# Editing a minibinder against a Mobilicoccus phosphohistidine phosphatase

The target is a phosphohistidine phosphatase from Mobilicoccus.

Target sequence: MTVEQTDPDALLLVVVRHGEAEPHSPDGDEQRELTEGGREDARTAGAWLKAQGVAPDLAIVSAATRTQQTWEAMQTAGFEAEDTQVDEAIYNGGLDDLLEVVRTASDDVRTLVVVAHAPGIEELATCGEVHCDLPDVWKPATVGVLSHPGDWTSFPADDTALVFCHASG

Starting binder: QPPFSEREVRKFARYLVDVLQRRGAEAFFRVAERIFARQLHKARRAGNEASAVEFRRELLRDTAYYYRLWLRRQ

Folding the sequences together gives this model.
Amino acid sequence: MTVEQTDPDALLLVVVRHGEAEPHSPDGDEQRELTEGGREDARTAGAWLKAQGVAPDLAIVSAATRTQQTWEAMQTAGFEAEDTQVDEAIYNGGLDDLLEVVRTASDDVRTLVVVAHAPGIEELATCGEVHCDLPDVWKPATVGVLSHPGDWTSFPADDTALVFCHASG
Amino acid sequence: QPPFSEREVRKFARYLVDVLQRRGAEAFFRVAERIFARQLHKARRAGNEASAVEFRRELLRDTAYYYRLWLRRQ
Repeated sequence: MTVEQTDPDALLLVVVRHGEAEPHSPDGDEQRELTEGGREDARTAGAWLKAQGVAPDLAIVSAATRTQQTWEAMQTAGFEAEDTQVDEAIYNGGLDDLLEVVRTASDDVRTLVVVAHAPGIEELATCGEVHCDLPDVWKPATVGVLSHPGDWTSFPADDTALVFCHASG
Repeated sequence: QPPFSEREVRKFARYLVDVLQRRGAEAFFRVAERIFARQLHKARRAGNEASAVEFRRELLRDTAYYYRLWLRRQ
């Protein structure tokens, strides 16, 4: 199944759990960095999304170092957005904060990427219907693609559905 | 990069009134600031920062309009 098999008029939301991170940082939790394996997994996730034909217009990335490094690694694999914005509020935010990010995307954003943290990112991924096989565990660097009919301010709608999911490893 | 459309402004205005109704004033101002910040970022990237001022003015006008309509339906 590829993105070509979804409604061409629907918006796409790509949700990304950051890659595996070191358990500690001398500069605190926000500054924990990806492990080597976490960077590799993020590159794999980016390559997979690119292979599905996903072309993002905007990426919103949590301010944590590990989420920014995840996004950098995905871009290294060729999964690049035209615009990237770092968001402070979703570092420690839950589902409601993530929904605010999604609902405030402008009309010219057809494909939106959000790179953030468990459990909020998992909750966002499954906030509508599920039309793919969910992994048993939403591991670091797991990605999902939701198809959303309508505009961003109405997210999620009745027909909003997770249509692709890919877990690294 | 195009500036903004009247349709987009109306959608955000209706969304802001809904936020105010369901979540209160604190959420309203937080969401409004996020919308403004995104539009300002977009305008700066396009070399047209003045369009963000216009966007803000129109959004506030339309939000007030939809808020008054909501009040009449109470």

Every structure and binding change here is a computed prediction, and none has been measured.

## Step 1: H41S+R45K

On the binder's second helix, His41 hydrogen-bonds to the target's Asp83 and rests against Gln85. Its neighbor Arg45 forms a salt bridge with Asp83 and a hydrogen bond to the Glu82 backbone. If H41S+R45K is introduced, binding is predicted to weaken.

Lys45 preserves arginine's interactions, but Ser41 only grazes Asp83 and Gln85. Serine's short reach is the likelier problem, though neither edit is tried alone.

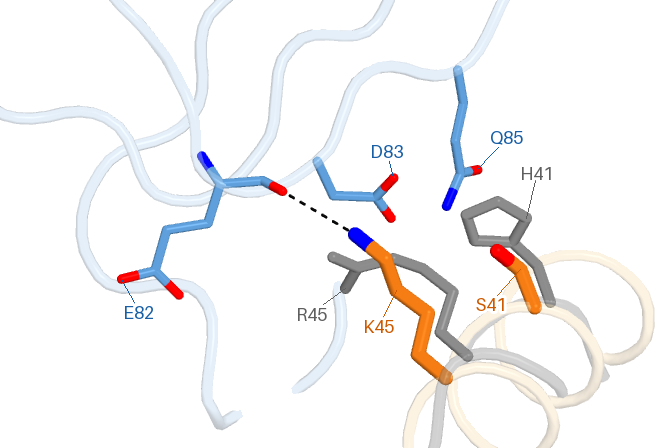
H41S+R45K beside the target's Glu82, Asp83 and Gln85, with old side chains gray, new ones orange and target residues blue. Only one of the repeated predictions is pictured each time, with dashes for its possible hydrogen bonds; the text goes by what most predictions agree on, which may be fewer bonds.

## Step 2: V31L+K42L

Also on the second helix, Val31 sits against the target's Glu100, and Lys42 pairs with the target's Asp108. Logged V31L+K42L: predicted affinity falls sharply.

The variant has no reliable placement on the target, so there are no new contacts to read. Leucine cannot replace lysine's charge at 42, and it may be too bulky at 31.

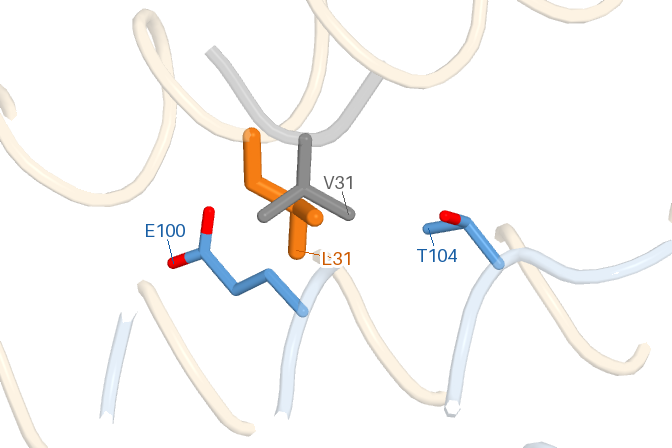
V31L near the target's Glu100 and Thr104.

## Step 3: K11L+R30N

Lys11, on the first helix, forms a salt bridge with the target's Asp107 and touches Asp151. Arg30, on the second, pairs with the target's Glu100. In the presence of K11L+R30N, modelled binding appears greatly diminished.

No convincing bound structure emerges. Both edits remove a positive charge facing an acidic side chain, which plausibly accounts for the loss.

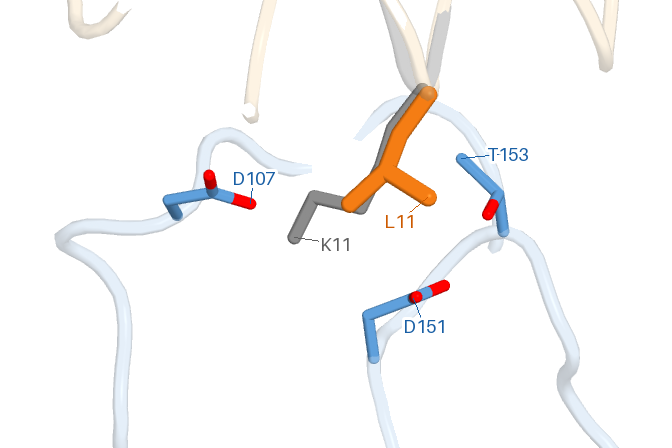
K11L, laid onto the earlier design's pose, with the target's Asp107, Asp151 and Thr153.

## Step 4: R38W+K42R

The binder's Arg38 lies against the target's Ile60 and pairs with Asp87, while Lys42 pairs with the target's Asp108. R38W+K42R, applied to this binder, is predicted to yield a much looser complex.

The binding arrangement becomes uncertain. Since position 42 keeps its charge, the large, rigid tryptophan is the more natural suspect, but the two effects cannot be separated.

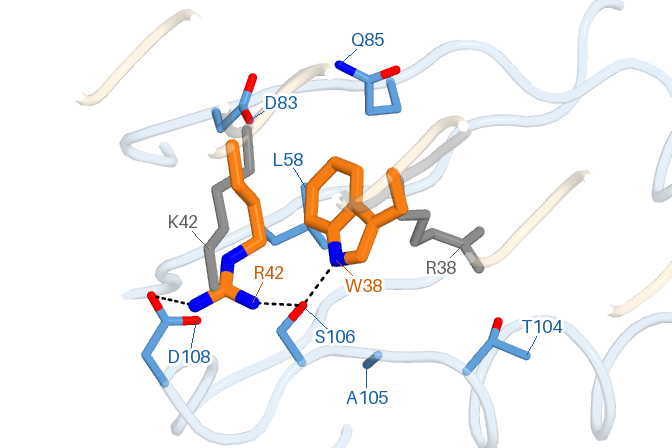
R38W+K42R with target residues including Asp83, Gln85, Thr104 and Asp108.

## Step 5: Y15P+I35L

Tyr15, on the first helix, leans on the target's Arg103 and Thr153. Ile35, on the second, touches the target's Thr104. In terms of predicted binding, Y15P+I35L makes the binder far inferior to the running best.

The variant does not dock convincingly. Proline removes the aromatic ring and cannot donate the backbone hydrogen bond a helix needs, so it probably matters more than the mild leucine swap.

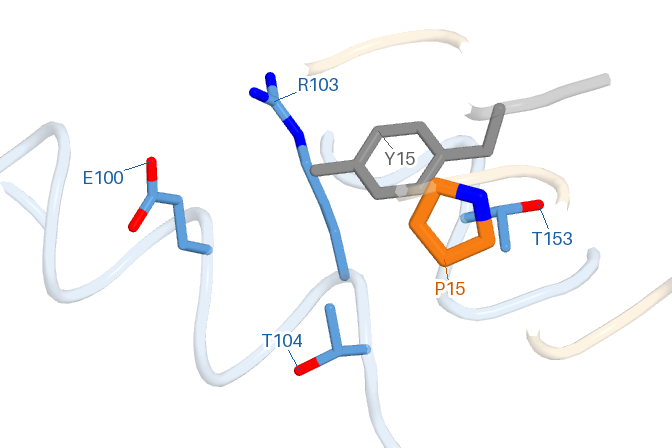
Y15P facing the target's Glu100, Arg103, Thr104 and Thr153.

## Step 6: Y15F+R30Y+R34I

The binder's Tyr15 contacts the target's Arg103 and Thr153, and Arg30 pairs with Glu100. Arg34 forms salt bridges with the target's Asp87 and Glu100 and also touches Val101 and Thr104. If Y15F+R30Y+R34I is introduced, binding is expected to weaken greatly.

No dependable complex is found. Phenylalanine keeps the ring at 15, so stripping both arginines from an acidic patch seems the likelier cause.

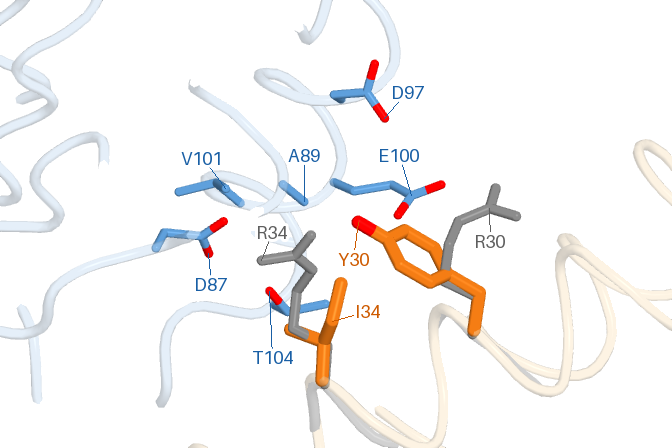
R30Y+R34I, laid onto the earlier design's pose, with target residues including Asp87, Glu100, Val101 and Thr104.

## Step 7: K11R+R38N

The binder's Lys11 pairs with the target's Asp107 and touches Asp151, while Arg38 meets the target's Ile60 and Asp87. Logged K11R+R38N: predicted affinity improves greatly, and this becomes the running best.

Arg11 forms salt bridges with both Asp107 and Asp151 and reaches Thr153. Its broad guanidinium group seems well suited to spanning neighboring carboxylates. Asn38 gives up arginine's contacts and hydrogen-bonds to the target's Thr104 backbone. Together with the tryptophan in step 4, this suggests that 38 suits a compact polar residue, although the gain belongs to the pair.

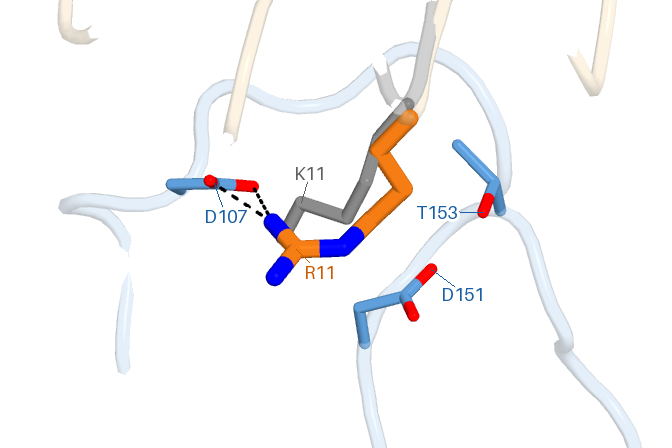
K11R with the target's Asp107, Asp151 and Thr153.

## Step 8: E8R+R11I+R30G

Glu8, on the first helix, hydrogen-bonds to the backbone of the target's Asp107, despite their like charges. Arg11 spans the target's Asp107 and Asp151, and Arg30 pairs with Glu100. In the presence of E8R+R11I+R30G, predicted binding appears severely diminished.

The binder has no trustworthy pose. Any relief of repulsion at 8 is probably outweighed by the lost salt bridges, and glycine may also loosen the second helix.

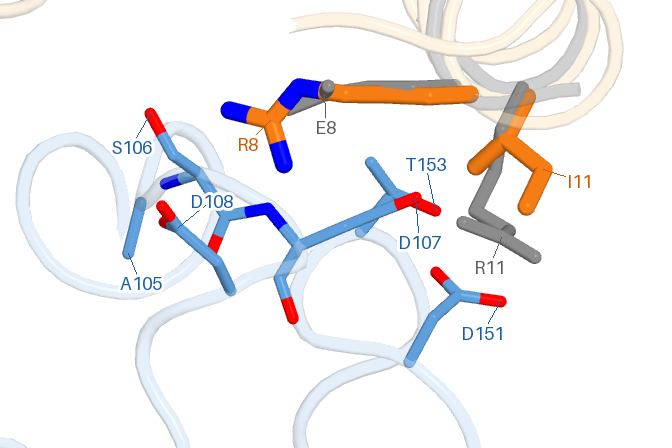
E8R+R11I, laid onto the earlier design's pose, with target residues including Asp107, Asp108 and Asp151.

## Step 9: V9S+S51A+Y66F

Val9 is on the binder's first helix, and Ser51 and Tyr66 are on the third. None makes steady contact with the target. V9S+S51A+Y66F, applied to this binder, yields a tighter predicted complex and is carried forward as the running best.

The new residues stay clear of the target too. Elsewhere, the binder's Phe4 settles against the target's Asp107 and Asp151, and Arg34 gains a salt bridge with Glu100, while Lys42 loses its bridge to Asp108. The effect is presumably indirect, perhaps through alanine's preference for helices or a small shift in how the binder sits.

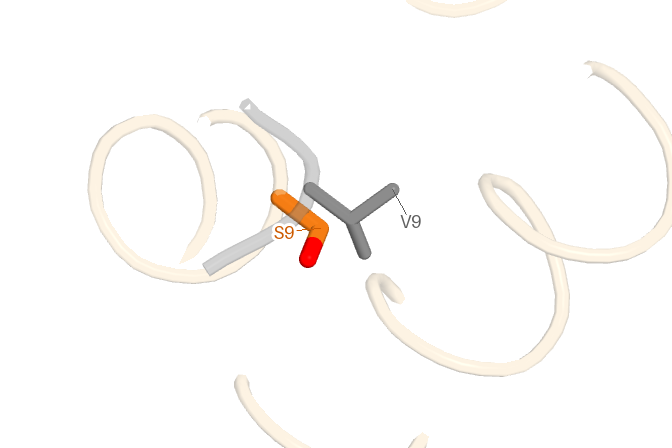
V9S, with no target residue close enough to draw.

## Step 10: F29D+R61A+L69E

Phe29, on the second helix, and Arg61 and Leu69, on the third, have no lasting target contacts. In terms of predicted binding, F29D+R61A+L69E leaves the binder inferior to the running best.

The replacements make no contacts either, but the binder's Phe4 leaves the target's Asp107 and Asp151, and Arg34 loses its bridge to Glu100. All three edits make the binder more negative, which may be unwelcome against this acidic surface. Replacing hydrophobic residues could also disturb the fold.

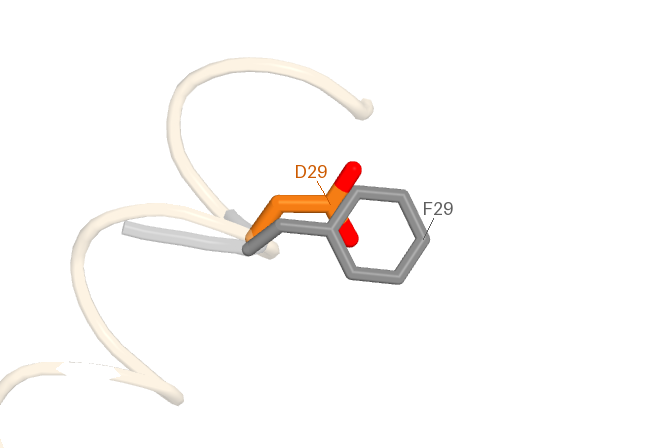
F29D, with no target residue within drawing range.

## Step 11: E8V+Y15W+R30H

The binder's Glu8 bonds to the target's Asp107 backbone, Tyr15 touches Arg103 and Thr153, and Arg30 pairs with Glu100. If E8V+Y15W+R30H is introduced, binding is predicted to weaken substantially.

Val8 loses touch with the target, Trp15 trades Thr153 for Glu100, and His30 offers Glu100 a hydrogen bond in place of a salt bridge. The binder's Phe4 and Arg11 also lose their hold on Asp107, suggesting that the first helix has shifted.

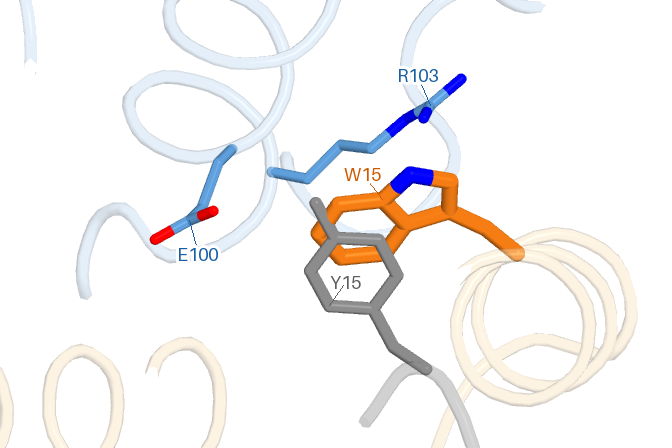
Y15W with the target's Glu100 and Arg103, the old binder laid onto the new pose.

## Step 12: Y65R+L69E

Tyr65 and Leu69 sit on the binder's third helix, neither steadily touching the target. Logged Y65R+L69E: predicted affinity worsens.

Neither new side chain reaches the target. The binder's Gln39 gains a hydrogen bond to the target's Ser106, but Lys42 leaves that serine and Phe4 slips off Asp107 and Asp151. Both variants carrying L69E fare worse, so the leucine may support the fold, though it never changes alone.

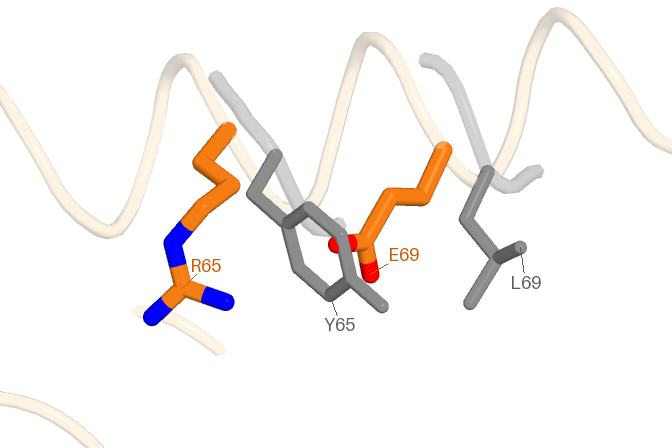
Y65R+L69E, with no target residue near enough to show.

## Step 13: Q39A+Y65R

Gln39, on the second helix, just brushes the target's Ser106, and Tyr65 is away from the interface. In the presence of Q39A+Y65R, computed binding appears diminished.

Ala39 and Arg65 make no steady contacts. The binder's Lys42 regains its bridge to the target's Asp108, but Arg34 loses its bridge to Glu100, and Phe4 again leaves Asp107 and Asp151. Y65R is shared with step 12 and may contribute indirectly to both losses.

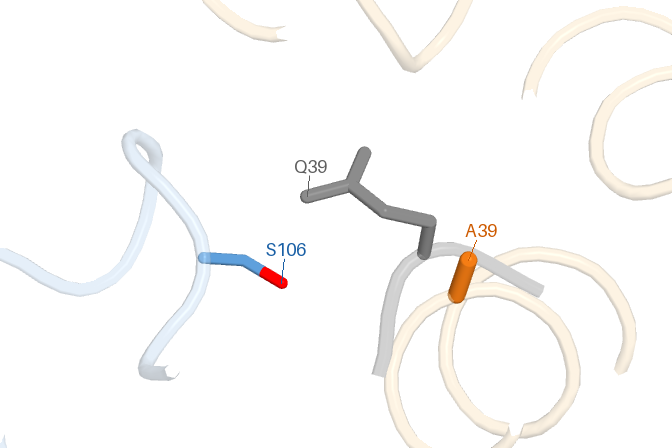
Q39A beside the target's Ser106.

## Step 14: F4Y+Y15W

Phe4, in the binder's opening loop, nestles against the target's Leu11, Asp107, Gly150 and Asp151. Tyr15 touches the target's Arg103 and Thr153. F4Y+Y15W, applied to this binder, is expected to yield a far looser complex.

Trp15 keeps tyrosine's partners and adds Thr104, but Tyr4 has no steady contact, and the binder's Arg34 loses its bridge to Glu100. The added hydroxyl may not fit where Phe4 sits. Tryptophan also features in the large loss at step 11, so its bulk may share the blame.

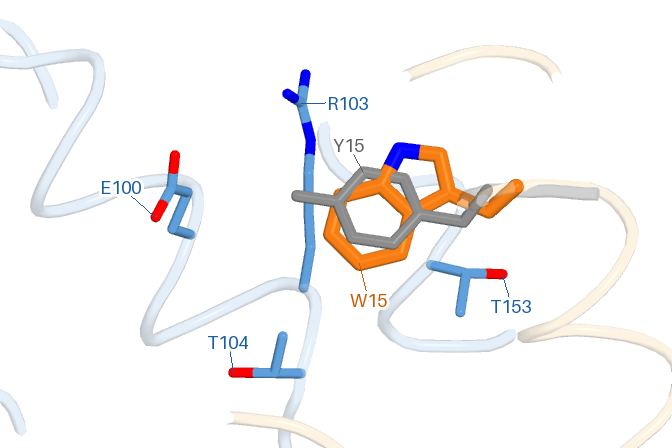
Y15W with the target's Glu100, Arg103, Thr104 and Thr153.

## Step 15: R22E+E58Q

Arg22, on the first helix, and Glu58, on the third, make no consistent contact with the target. In terms of predicted binding, R22E+E58Q makes the binder far inferior to the running best.

Both positions remain out of contact, while the binder's Phe4 leaves its site and Lys42 loses a salt bridge with the target's Asp107. The more negative net charge may hurt, but the contacts do not explain so large a drop.

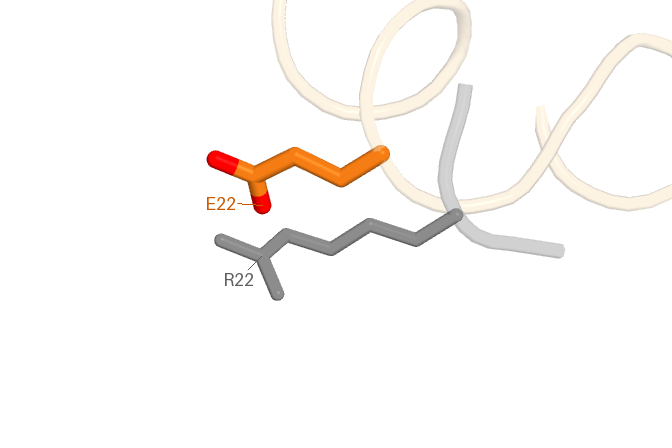
R22E, with no target residue close enough to appear.

## Step 16: P3L+E6A

Pro3 and Glu6 flank Phe4 in the binder's opening loop, without steadily touching the target themselves. If P3L+E6A is introduced, binding is predicted to weaken.

Leu3 and Ala6 find no partners, and Phe4 comes away from the target's Asp107 and Asp151. Proline's rigidity may help position the ring, although distant edits dislodge it as well.

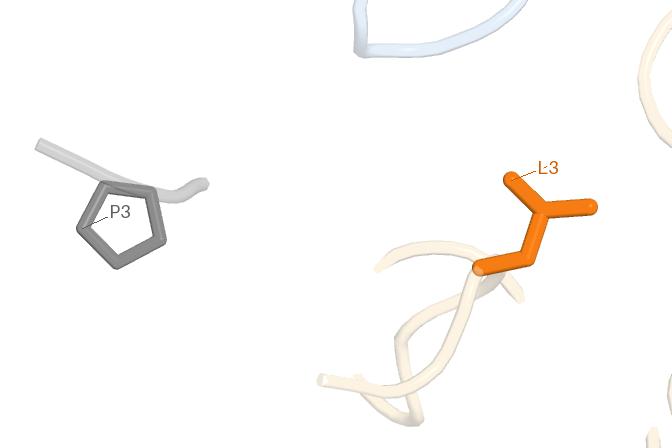
P3L, with the old binder laid onto the new pose and no target residue in range.

## Step 17: F4Y+E8S+R34N

The binder's Phe4 occupies the patch around the target's Leu11 and Asp151, and Glu8 bonds to the Asp107 backbone. Arg34 bridges the target's Asp87 and Glu100 and touches Thr104. Logged F4Y+E8S+R34N: predicted affinity worsens greatly.

Ser8 still hydrogen-bonds to Asp107, but Tyr4 again falls out of contact and Arg11 loses its bridge to Asp107. Asn34 manages only a hydrogen bond to Glu100. Like isoleucine in step 6, it lacks the length and charge that this position appears to need.

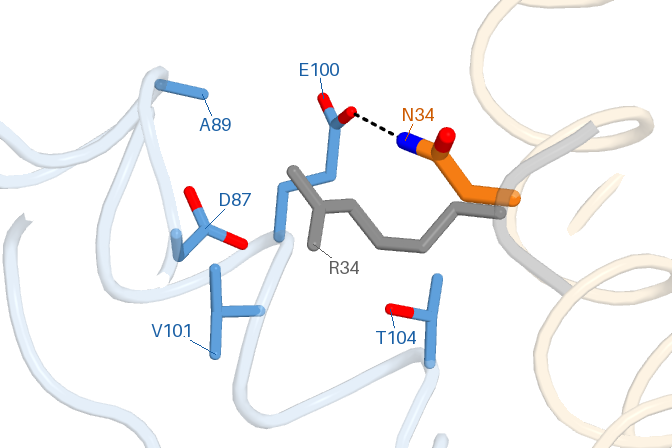
R34N with target residues including Asp87, Glu100, Val101 and Thr104.

## Step 18: P2Y+F12Y

Pro2, in the opening loop, has no steady target contact. Phe12, on the first helix, lies against the target's Thr104 and Thr153. In the presence of P2Y+F12Y, modelled binding appears strongly diminished.

Tyr2 finds no partner. Tyr12 keeps Thr153 and hydrogen-bonds to the target's Ala105 backbone, but it loses Thr104, and the binder's Phe4 is displaced too. Accommodating the hydroxyl may pull the ring out of place, or the loop may miss its proline.

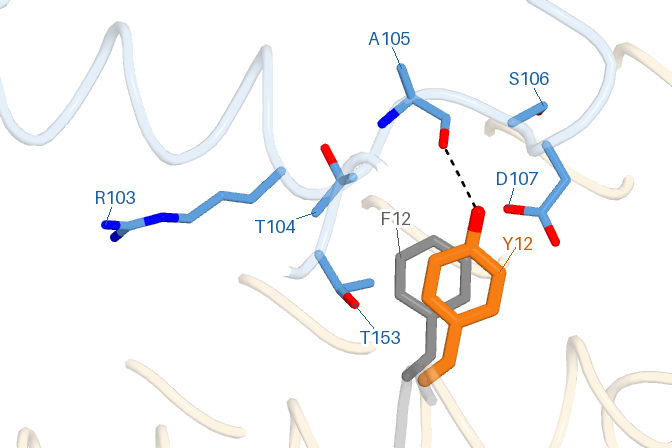
F12Y with target residues including Thr104, Ala105 and Thr153.

## What this target wants

The best design comes from step 9 and carries V9S+K11R+R38N+S51A+Y66F. It is predicted to bind far better than the starting binder, with a confidently modelled interface.

Final binder: QPPFSERESRRFARYLVDVLQRRGAEAFFRVAERIFANQLHKARRAGNEAAAVEFRRELLRDTAYFYRLWLRRQ

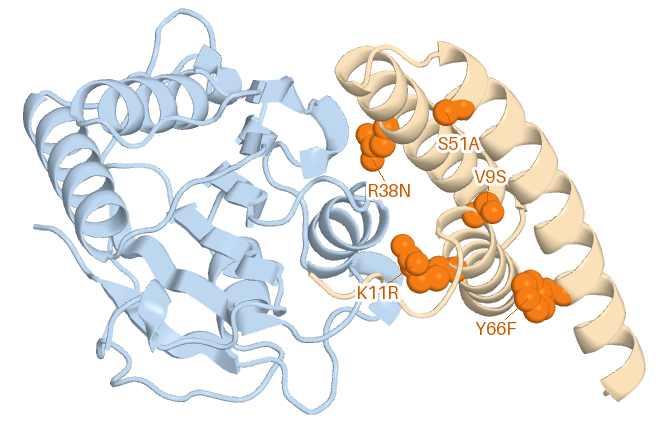
The final complex, with the target pale blue, the binder pale orange and side chains that differ from the start as orange spheres.

The predictions favor long, positive side chains facing the target's acidic residues. The binder's Arg11 spans Asp107 and Asp151, while Arg23, Arg30 and Arg34 gather around Glu100, with Arg34 also reaching Asp87. Further along, Lys42 pairs with Asp107, and Arg45 with Glu82 and Asp108.

Between these charges, the binder's Phe12, Tyr15, Val31 and Ile35 cover the target's helix from Glu100 to Thr104 and the nearby Thr153. Hydrogen bonds come from a compact Asn38 to the Thr104 backbone, His41 to Asp83, and Glu8 to the Asp107 backbone. The binder's Phe4 adds a contact near the target's Asp151 that is easily lost, even to distant edits.

The predictions disfavor removing the positive charge at binder positions 11, 30, 34 or 42, enlarging the rings at 4, 12 or 15, putting proline in the first helix, and making the binder more negative overall. Because the edits always come in groups, these preferences are inferences about individual positions.